Designing a minibinder for a GIY-YIG nuclease domain-containing protein

The target is a GIY-YIG nuclease domain-containing protein from unclassified Caudoviricetes.

Target sequence: MKRFVYVIADHRRKYVYVGLTVSPERRLRKHRSDSKHLVAIFGEDLPMTLLTDKITEREAAFLEGWYVDYYLSAGYKILNRNKTGSLGAPKREKLTREHCERLARQFSSKIEFKKNCGSAYSKARESGWLDDICCHMTVLKLPVGFWTKDRCAIASAEYATRTAFQNGNRKAYTAAFRSGWLDEICAHMTFDQLPNGRWTDEAIVAEALKYTSRSEFMRNSSSAYSIASKRGILDVVCAHCPPNKTGRPRKN

Starting binder: SISFSEAMFRFFRFMIGVSKLSKREIAKIFFKFFPDIEPITAEDIRNLIVEDFSFFRELRRSLPSDKEERKKKVAETFEKLAERWKAKKEKEQ

Modelled complex:
């Protein structure tokens, strides 16, 4: 269940409590009734500040620890009773139209919204709000015929191989394939005509940072992945990804 | 684009992966050079990795066995990044 990361802080005296909650209003009320040590320090108007939007449990737990370390480094006294932050009461937050809309504004597509906020997406769909709260998600569904031969040719110029083109711009590739243009617009894709210099190491890591796993990186940006592997930098450009789950040995 | 929280998560996983330091050790060094919680964007976080990638590549390739050496190298990099970020921010005024 998705959560907010919050603080209750006094920046003058450098006291802080870092917490997680699915419902800030309910959590604040619970703190007032049950957290006598916080009330003694901050008063009953506990100055709660939300540090994040509603995020995944995994992200929230990571950022909770990060903020605790941040405040410790800045000389704050951490008022949490446990070394590891406890999960707050994991209850479904009331999903009003306004709340669903605020969540939806964090995403550029319905797919991302659904993937990250499944409960809010489902509530908005069931309630008939979905189109209204996603109106900023202008899915530029390209008009029929948008991918002309010239546009496909311009798009293909960014790639050294047909496979890289297909993975890097599937819509342009598919349009060119269906129209019979591939051989002509990919003629520049001889190995001698487009050296690998287009993919700097910096460009490769920037591309890899779009993904959460090596498999996702390989599937969606196979050219960058292959060049990273060939240069022996795959481990470093994928350092933000979890280790391989399959146990398959990597080739050096 | 990705959210700020996802950008921070990926940044810290990246730093753990290249330096073999703990999240806590990296956070302590990071906050020394980025002490104020100024509005750092998701793009700024991503650019911390990209702008000095050659250093992280070399650090990972030739990773010192001594943890204090690794901390020192990370601190030198974060100091440079903080100076660049401050200069970029002043230029945007």
């Amino acid at each position: 269940m998705k959560r907010f990361v919050y603080v209750i802080a006094d920046h003058r005296r450098k006291y802080v409590y870092v917490g997680l909650t699915v419902s800030p209003e309910r959590r604040l009320r619970k703190h007032r009734s049950d957290s006598k040590h916080l009330v003694a320090i901050f008063g009953e108007d506990l100055p709660m500040t939300l540090l994040t939007d509603k995020i995944t449990e995994r992200e929230a737990a990571f950022l909770e620890g990060w903020y605790v370390d941040y405040y410790l480094s800045a000389g704050y006294k951490i008022l949490n009773r446990n070394k590891t932050g406890s999960l707050g009461a994991p209850k479904r937050e009331k999903l009003t139209r306004e709340h669903c809309e605020r969540l939806a504004r964090q995403f550029s597509s319905k797919i991302e919204f659904k993937k990250n906020c499944g409960s809010a997406y489902s509530k908005a769909r069931e309630s008939g709000w979905l189109d209204d709260i996603c109106c900023h998600m202008t899915v530029l569904k390209l008009p029929v015929g948008f991918w002309t031969k010239d546009r496909c040719a311009i798009a293909s110029a960014e790639y050294a191989t047909r496979t890289a083109f297909q993975n890097g711009n599937r819509k342009a590739y598919t349009a060119a394939f269906r129209s019979g243009w591939l051989d002509e617009i990919c003629a520049h894709m001889t190995f001698d005509q487009l050296p690998n210099g287009r993919w700097t190491d910096e460009a490769i890591v920037a591309e890899a940072l779009k993904y959460t796993s090596r498999s996702e990186f390989m599937r969606n940006s196979s050219s960058a992945y292959s060049i990273a592997s060939k240069r022996g930098i795959l481990d470093v450009v994928c350092a933000h990804c979890p280790p391989n789950k399959t146990g398959r040995p990597r080739k050096n | 684009s990705i959210s700020f929280s996802e950008a921070m998560f990926r940044f810290f996983r990246f730093m753990i992966g290249v330096s073999k330091l703990s999240k806590r050790e990296i956070a302590k060094i990071f906050f020394k050079f980025f002490p104020d919680i100024e509005p750092i964007t998701a793009e700024d976080i991503r650019n911390l990795i990209v702008e000095d990638f050659s250093f992280f590549r070399e650090l990972r390739r030739s990773l010192p066995s001594d943890k204090e050496e690794r901390k020192k190298k990370v601190a030198e990099t974060f100091e440079k990044l903080a100076e660049r970020w401050k200069a970029k921010k002043e230029k945007e005024q």

All structures and outcomes here are computed predictions, and none has been tested by experiment.

In the binder's third helix, I49 rests against the target's L209, and V50 against its E202 and A206. What does I49W/V50Y do to the starting design? This variant is far less likely to bind, by the model, and has no reliable pose from which to read contacts. Two large aromatic rings may be too bulky here, though neither substitution can be blamed individually.

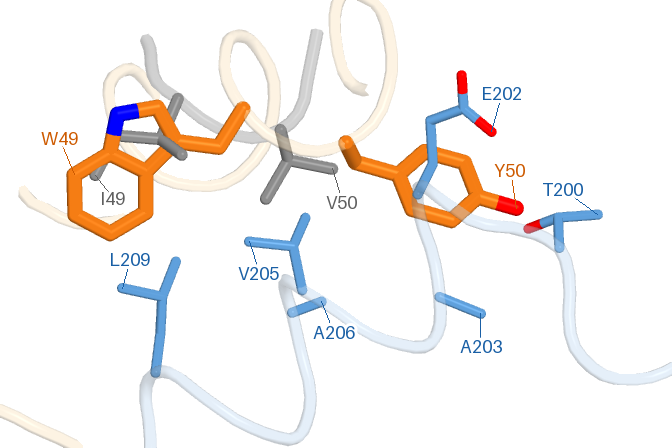
I49W/V50Y laid onto the earlier pose near target E202, A206 and L209, with old side chains gray, new ones orange and target residues blue. Each close-up shows one of several predicted models, with close polar atoms joined by dashes; only those that persist from model to model count as bonds in the text.

The binder's first helix meets target W66 through M8, and its second helix meets target F62 through K23. How does M8V/K23Q compare with the starting design? Predicted binding is about the same, and the pair is not kept. V8 still lies against W66, while Q23 only grazes target Y67 and Y70, and binder F12 loses contact with F62. The smaller valine apparently preserves some hydrophobic contact, and glutamine finds no firm partner.

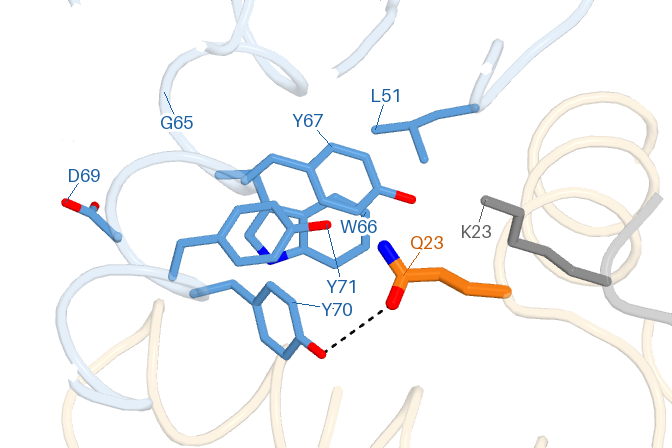
K23Q with target G65, W66, Y67, D69 and Y70.

V18, in the binder's first helix, only brushes target V236 and A239. What happens with V18E? The calculation strongly disfavors it, and the starting design stays ahead. No dependable pose emerges. A carboxylate could be costly beside these nonpolar residues, or could disturb the binder's own core.

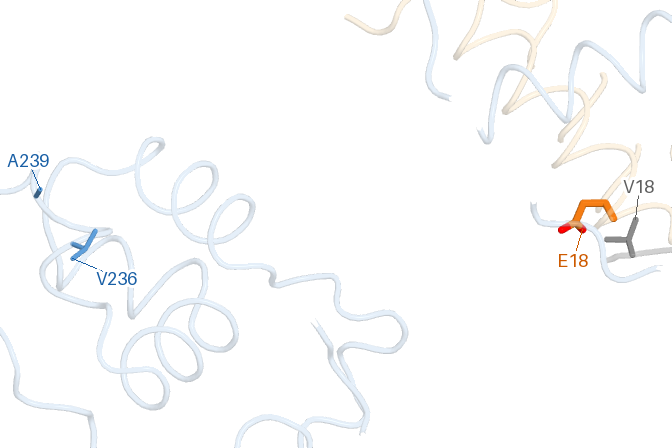
V18E with target V236 and A239.

Binder F9, in the first helix, sits against target F62, while R60, in the third, sits against target V236. What follows from F9Y/R60Y? It is predicted to boost binding and becomes the best design so far. Y9 now spans target E59, F62 and L63, Y60 covers D235 and V236, and binder I16 also reaches F62. Tyrosine's ring and hydroxyl plausibly suit these mixed greasy and acidic patches, but this variant alone cannot divide the credit.

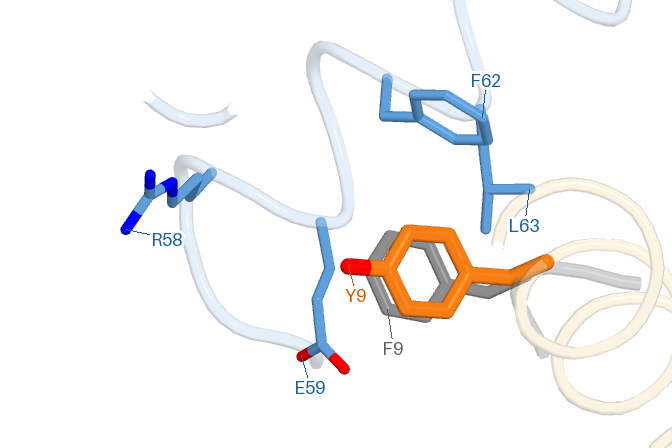
F9Y with target R58, E59, F62 and L63.

In that design, R13 of the first helix contacts target F62, H240 and P242, and F53 of the third contacts target D201, V205, V236 and V237. How does R13W/F53Y fare? It brings a large predicted loss and is dropped. Both new residues keep the old partners, Y53 adds target E202, and binder S5 and F30 gain contacts, so the contacts do not explain the result. Removing a positive charge or burying a hydroxyl among valines could be responsible.

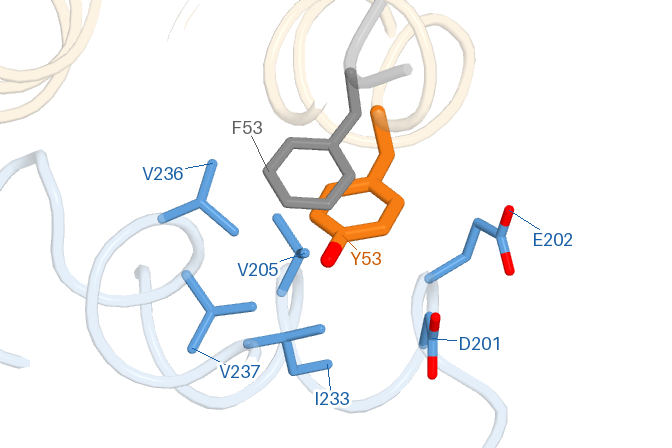
F53Y with target D201, E202, V205, V236 and V237.

K23, in the second helix of the best design so far, lies along target F62, G65 and W66. Does K23R change the picture? The variant is predicted to bind much more tightly and becomes the best design so far, carrying Y9, R23 and Y60. Arginine keeps the lysine's contacts and adds a hydrogen bond to the backbone of target G65 and a salt bridge with target D69. Its longer reach and broad guanidinium group probably allow both at once, which neither lysine nor glutamine achieves in these models.

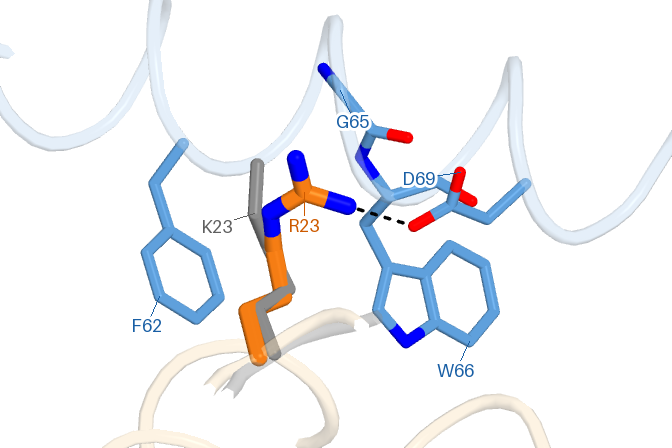
K23R with target F62, G65, W66 and D69.

Binder Y60 covers target D235 and V236. What if Y60R restores the starting residue? Binding is predicted to diminish sharply, so tyrosine stays. R60 forms a salt bridge with D235 and still touches V236. Farther away, binder S5 loses its hydrogen bonds to target L51 and Y67, and binder F4 leaves target W66. This reversal isolates position 60 and suggests that a ring lying across the patch is worth more than a charge pair.

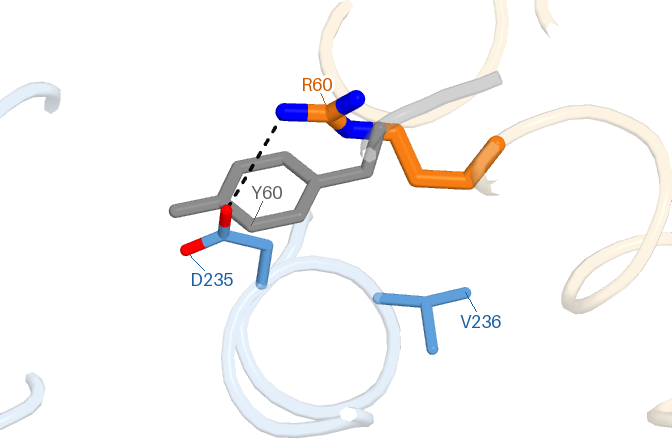
Y60R with target D235 and V236.

F12, in the binder's first helix, leans on target F62 and W66. What is the effect of removing its side chain with F12G? The model finds little difference, and F12 is retained. G12 hardly reaches either ring, and the F4 contact and S5 hydrogen bonds disappear. However, binder M8 now meets target L63, F11 meets W66, and S5 meets T52. These neighbors may compensate for the missing ring.

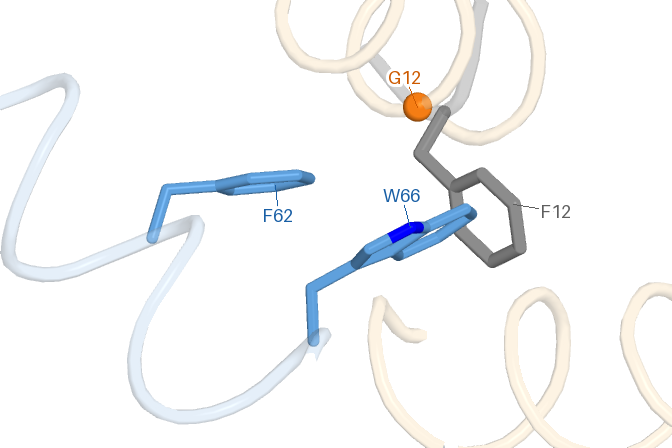
F12G with target F62 and W66.

Binder V18 lies at the edge of target V236 and A239, while F31, in the second helix, spreads over target W66, D69, Y70 and S73. How does V18L/F31H compare with the best design so far? It is much less likely to bind, by the model, and is set aside. L18 makes fuller contact with V236 and A239. H31 touches Y70, S73 and A74 but misses W66 and D69, and binder F4 also loses W66. A smaller, more polar ring may cover this aromatic surface poorly, although crowding by leucine could contribute too.

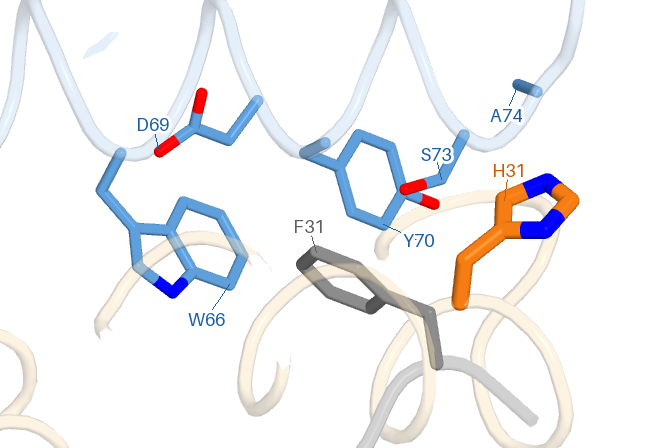
F31H with target W66, D69, Y70, S73 and A74.

R57, in the binder's third helix, forms a salt bridge with target D201 and rests on target I233. What does R57L do? Predicted binding is essentially unchanged, and R57 remains. Leucine gives up the salt bridge but contacts both I233 and V236 on the target, so added hydrophobic contact seems to offset the lost charge pair.

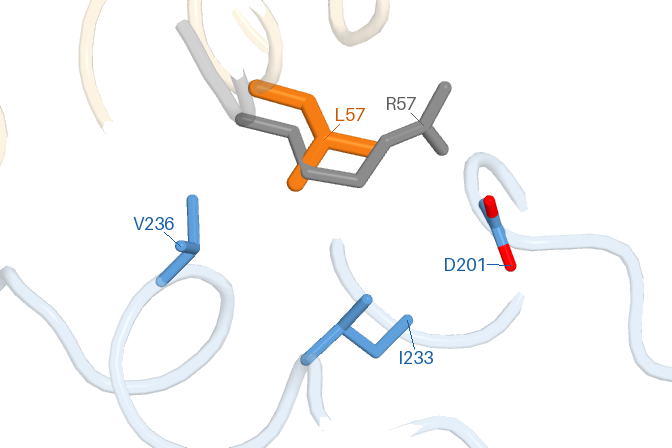
R57L with target D201, I233 and V236.

Binder P39 sits in a loop without any lasting target contact, whereas F12 touches target F62 and W66. What comes of F12G/P39E? The calculation neither favors nor disfavors it, and it is not adopted. E39 finds no steady partner, and the contacts rearrange just as with F12G alone. The loop substitution appears to add nothing at the interface.

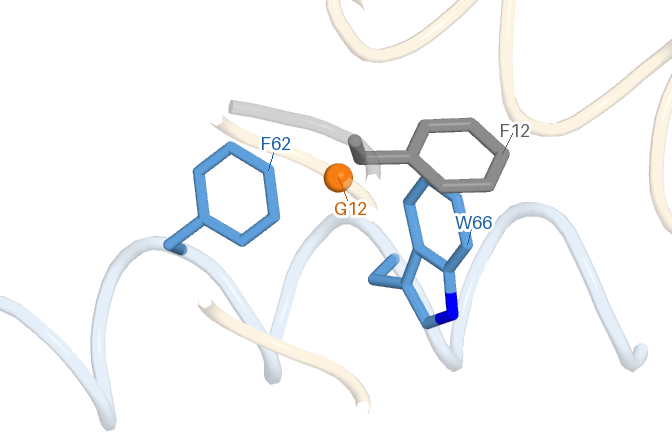
F12G, from the F12G/P39E variant, with target F62 and W66.

What if binder F12, beside the same target rings F62 and W66, instead gains a hydroxyl through F12Y? The result is a large predicted loss, and phenylalanine stays. Y12 still contacts both rings and binder S5 gains target L63, but binder R23 loses contact with W66. Since glycine is tolerated here, the likely problem is fitting an extra polar group into a snug space, perhaps at the expense of R23's position.

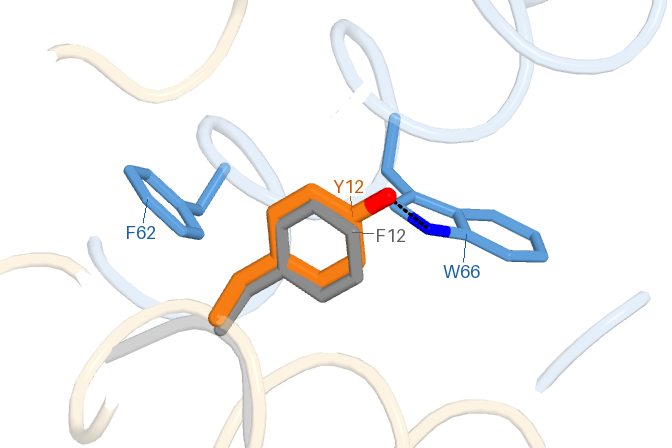
F12Y with target F62 and W66.

In the first helix of the best design so far, R13 touches target F62 and H240, and I16 also touches F62. How does R13N/I16L fare? This variant is predicted to bind far more weakly and is discarded. The binder shifts on the target, N13 keeps only H240, and L16 has no stable contact. The F4 contact and S5 hydrogen bonds go as well. Losing hold of F62 may loosen the helix, but the substitutions' separate effects are unknown.

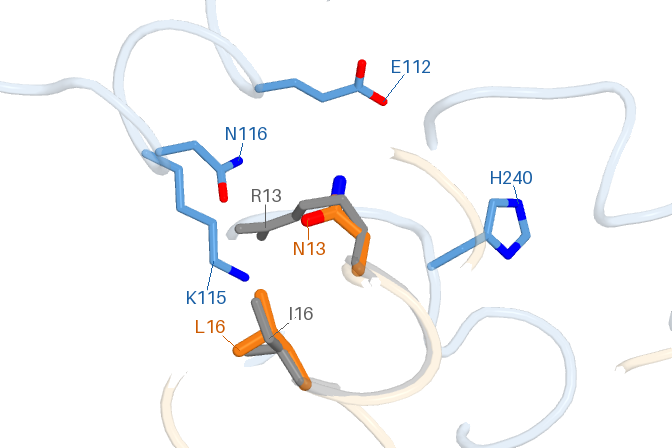
R13N/I16L, with the old binder laid onto the new pose, near target E112, K115, N116 and H240.

P35, in the loop after the binder's second helix, only skims target Y70. What is the effect of P35L? It is heavily disfavored by the calculation, so proline is kept. L35 settles against target Y70 and A74, but binder S5 loses its hydrogen bonds and Y9 loses target L63. Proline restricts the backbone and may hold the loop in a shape that supports the wider interface.

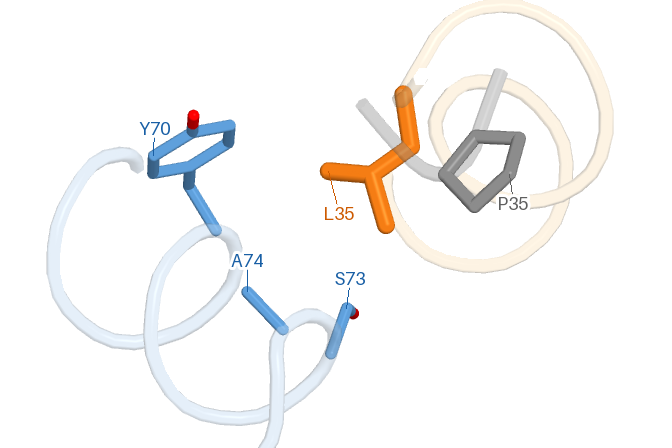
P35L with target Y70, S73 and A74.

S54, in the binder's third helix, makes only glancing contact with target E202. Does S54A matter? Predicted binding holds about level, and the substitution is not carried forward. Alanine is just as marginal a neighbor of E202, suggesting that the serine hydroxyl contributes little.

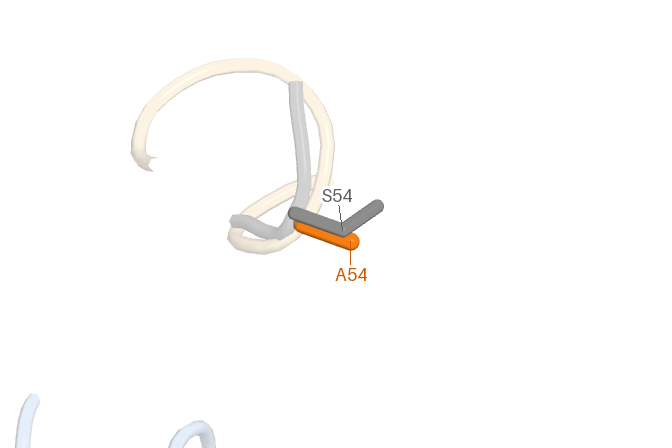
S54A, with no target residue close enough to be drawn.

The best design overall carries F9Y/K23R/R60Y. It has a confidently modelled interface and is predicted to bind much more tightly than the starting design.

Final binder: SISFSEAMYRFFRFMIGVSKLSRREIAKIFFKFFPDIEPITAEDIRNLIVEDFSFFRELYRSLPSDKEERKKKVAETFEKLAERWKAKKEKEQ

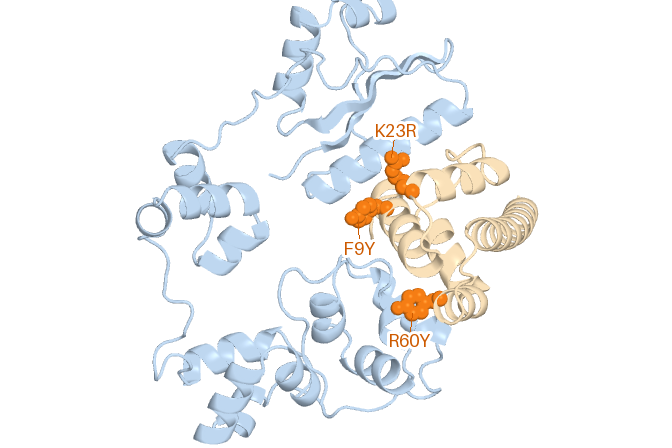
The whole final complex, with the target pale blue, the binder pale orange and side chains that differ from the start as orange spheres.

The predictions favor a binder that covers two patches on this target. At the aromatic patch around target F62, W66 and Y70, the clearest preference is for arginine at binder position 23, reaching the target's G65 backbone and D69. Binder Y9, R13, I16 and F31 supply the surrounding contact, although their individual contributions are not isolated. Position 12 accepts phenylalanine or glycine, and proline is preferred to leucine at 35.

At the patch running from target D201 to H240, the predictions favor tyrosine over arginine at binder position 60, against target D235 and V236. Binder I49, V50 and F53 provide nonpolar contact nearby, and position 57 accepts either arginine or leucine.

The calculations argue against glutamate at binder position 18, tyrosine at 12, and the pairs I49W/V50Y, R13W/F53Y, V18L/F31H and R13N/I16L. An added contact or salt bridge is not enough for a predicted gain, and it seems most useful when the rest of the interface stays in place.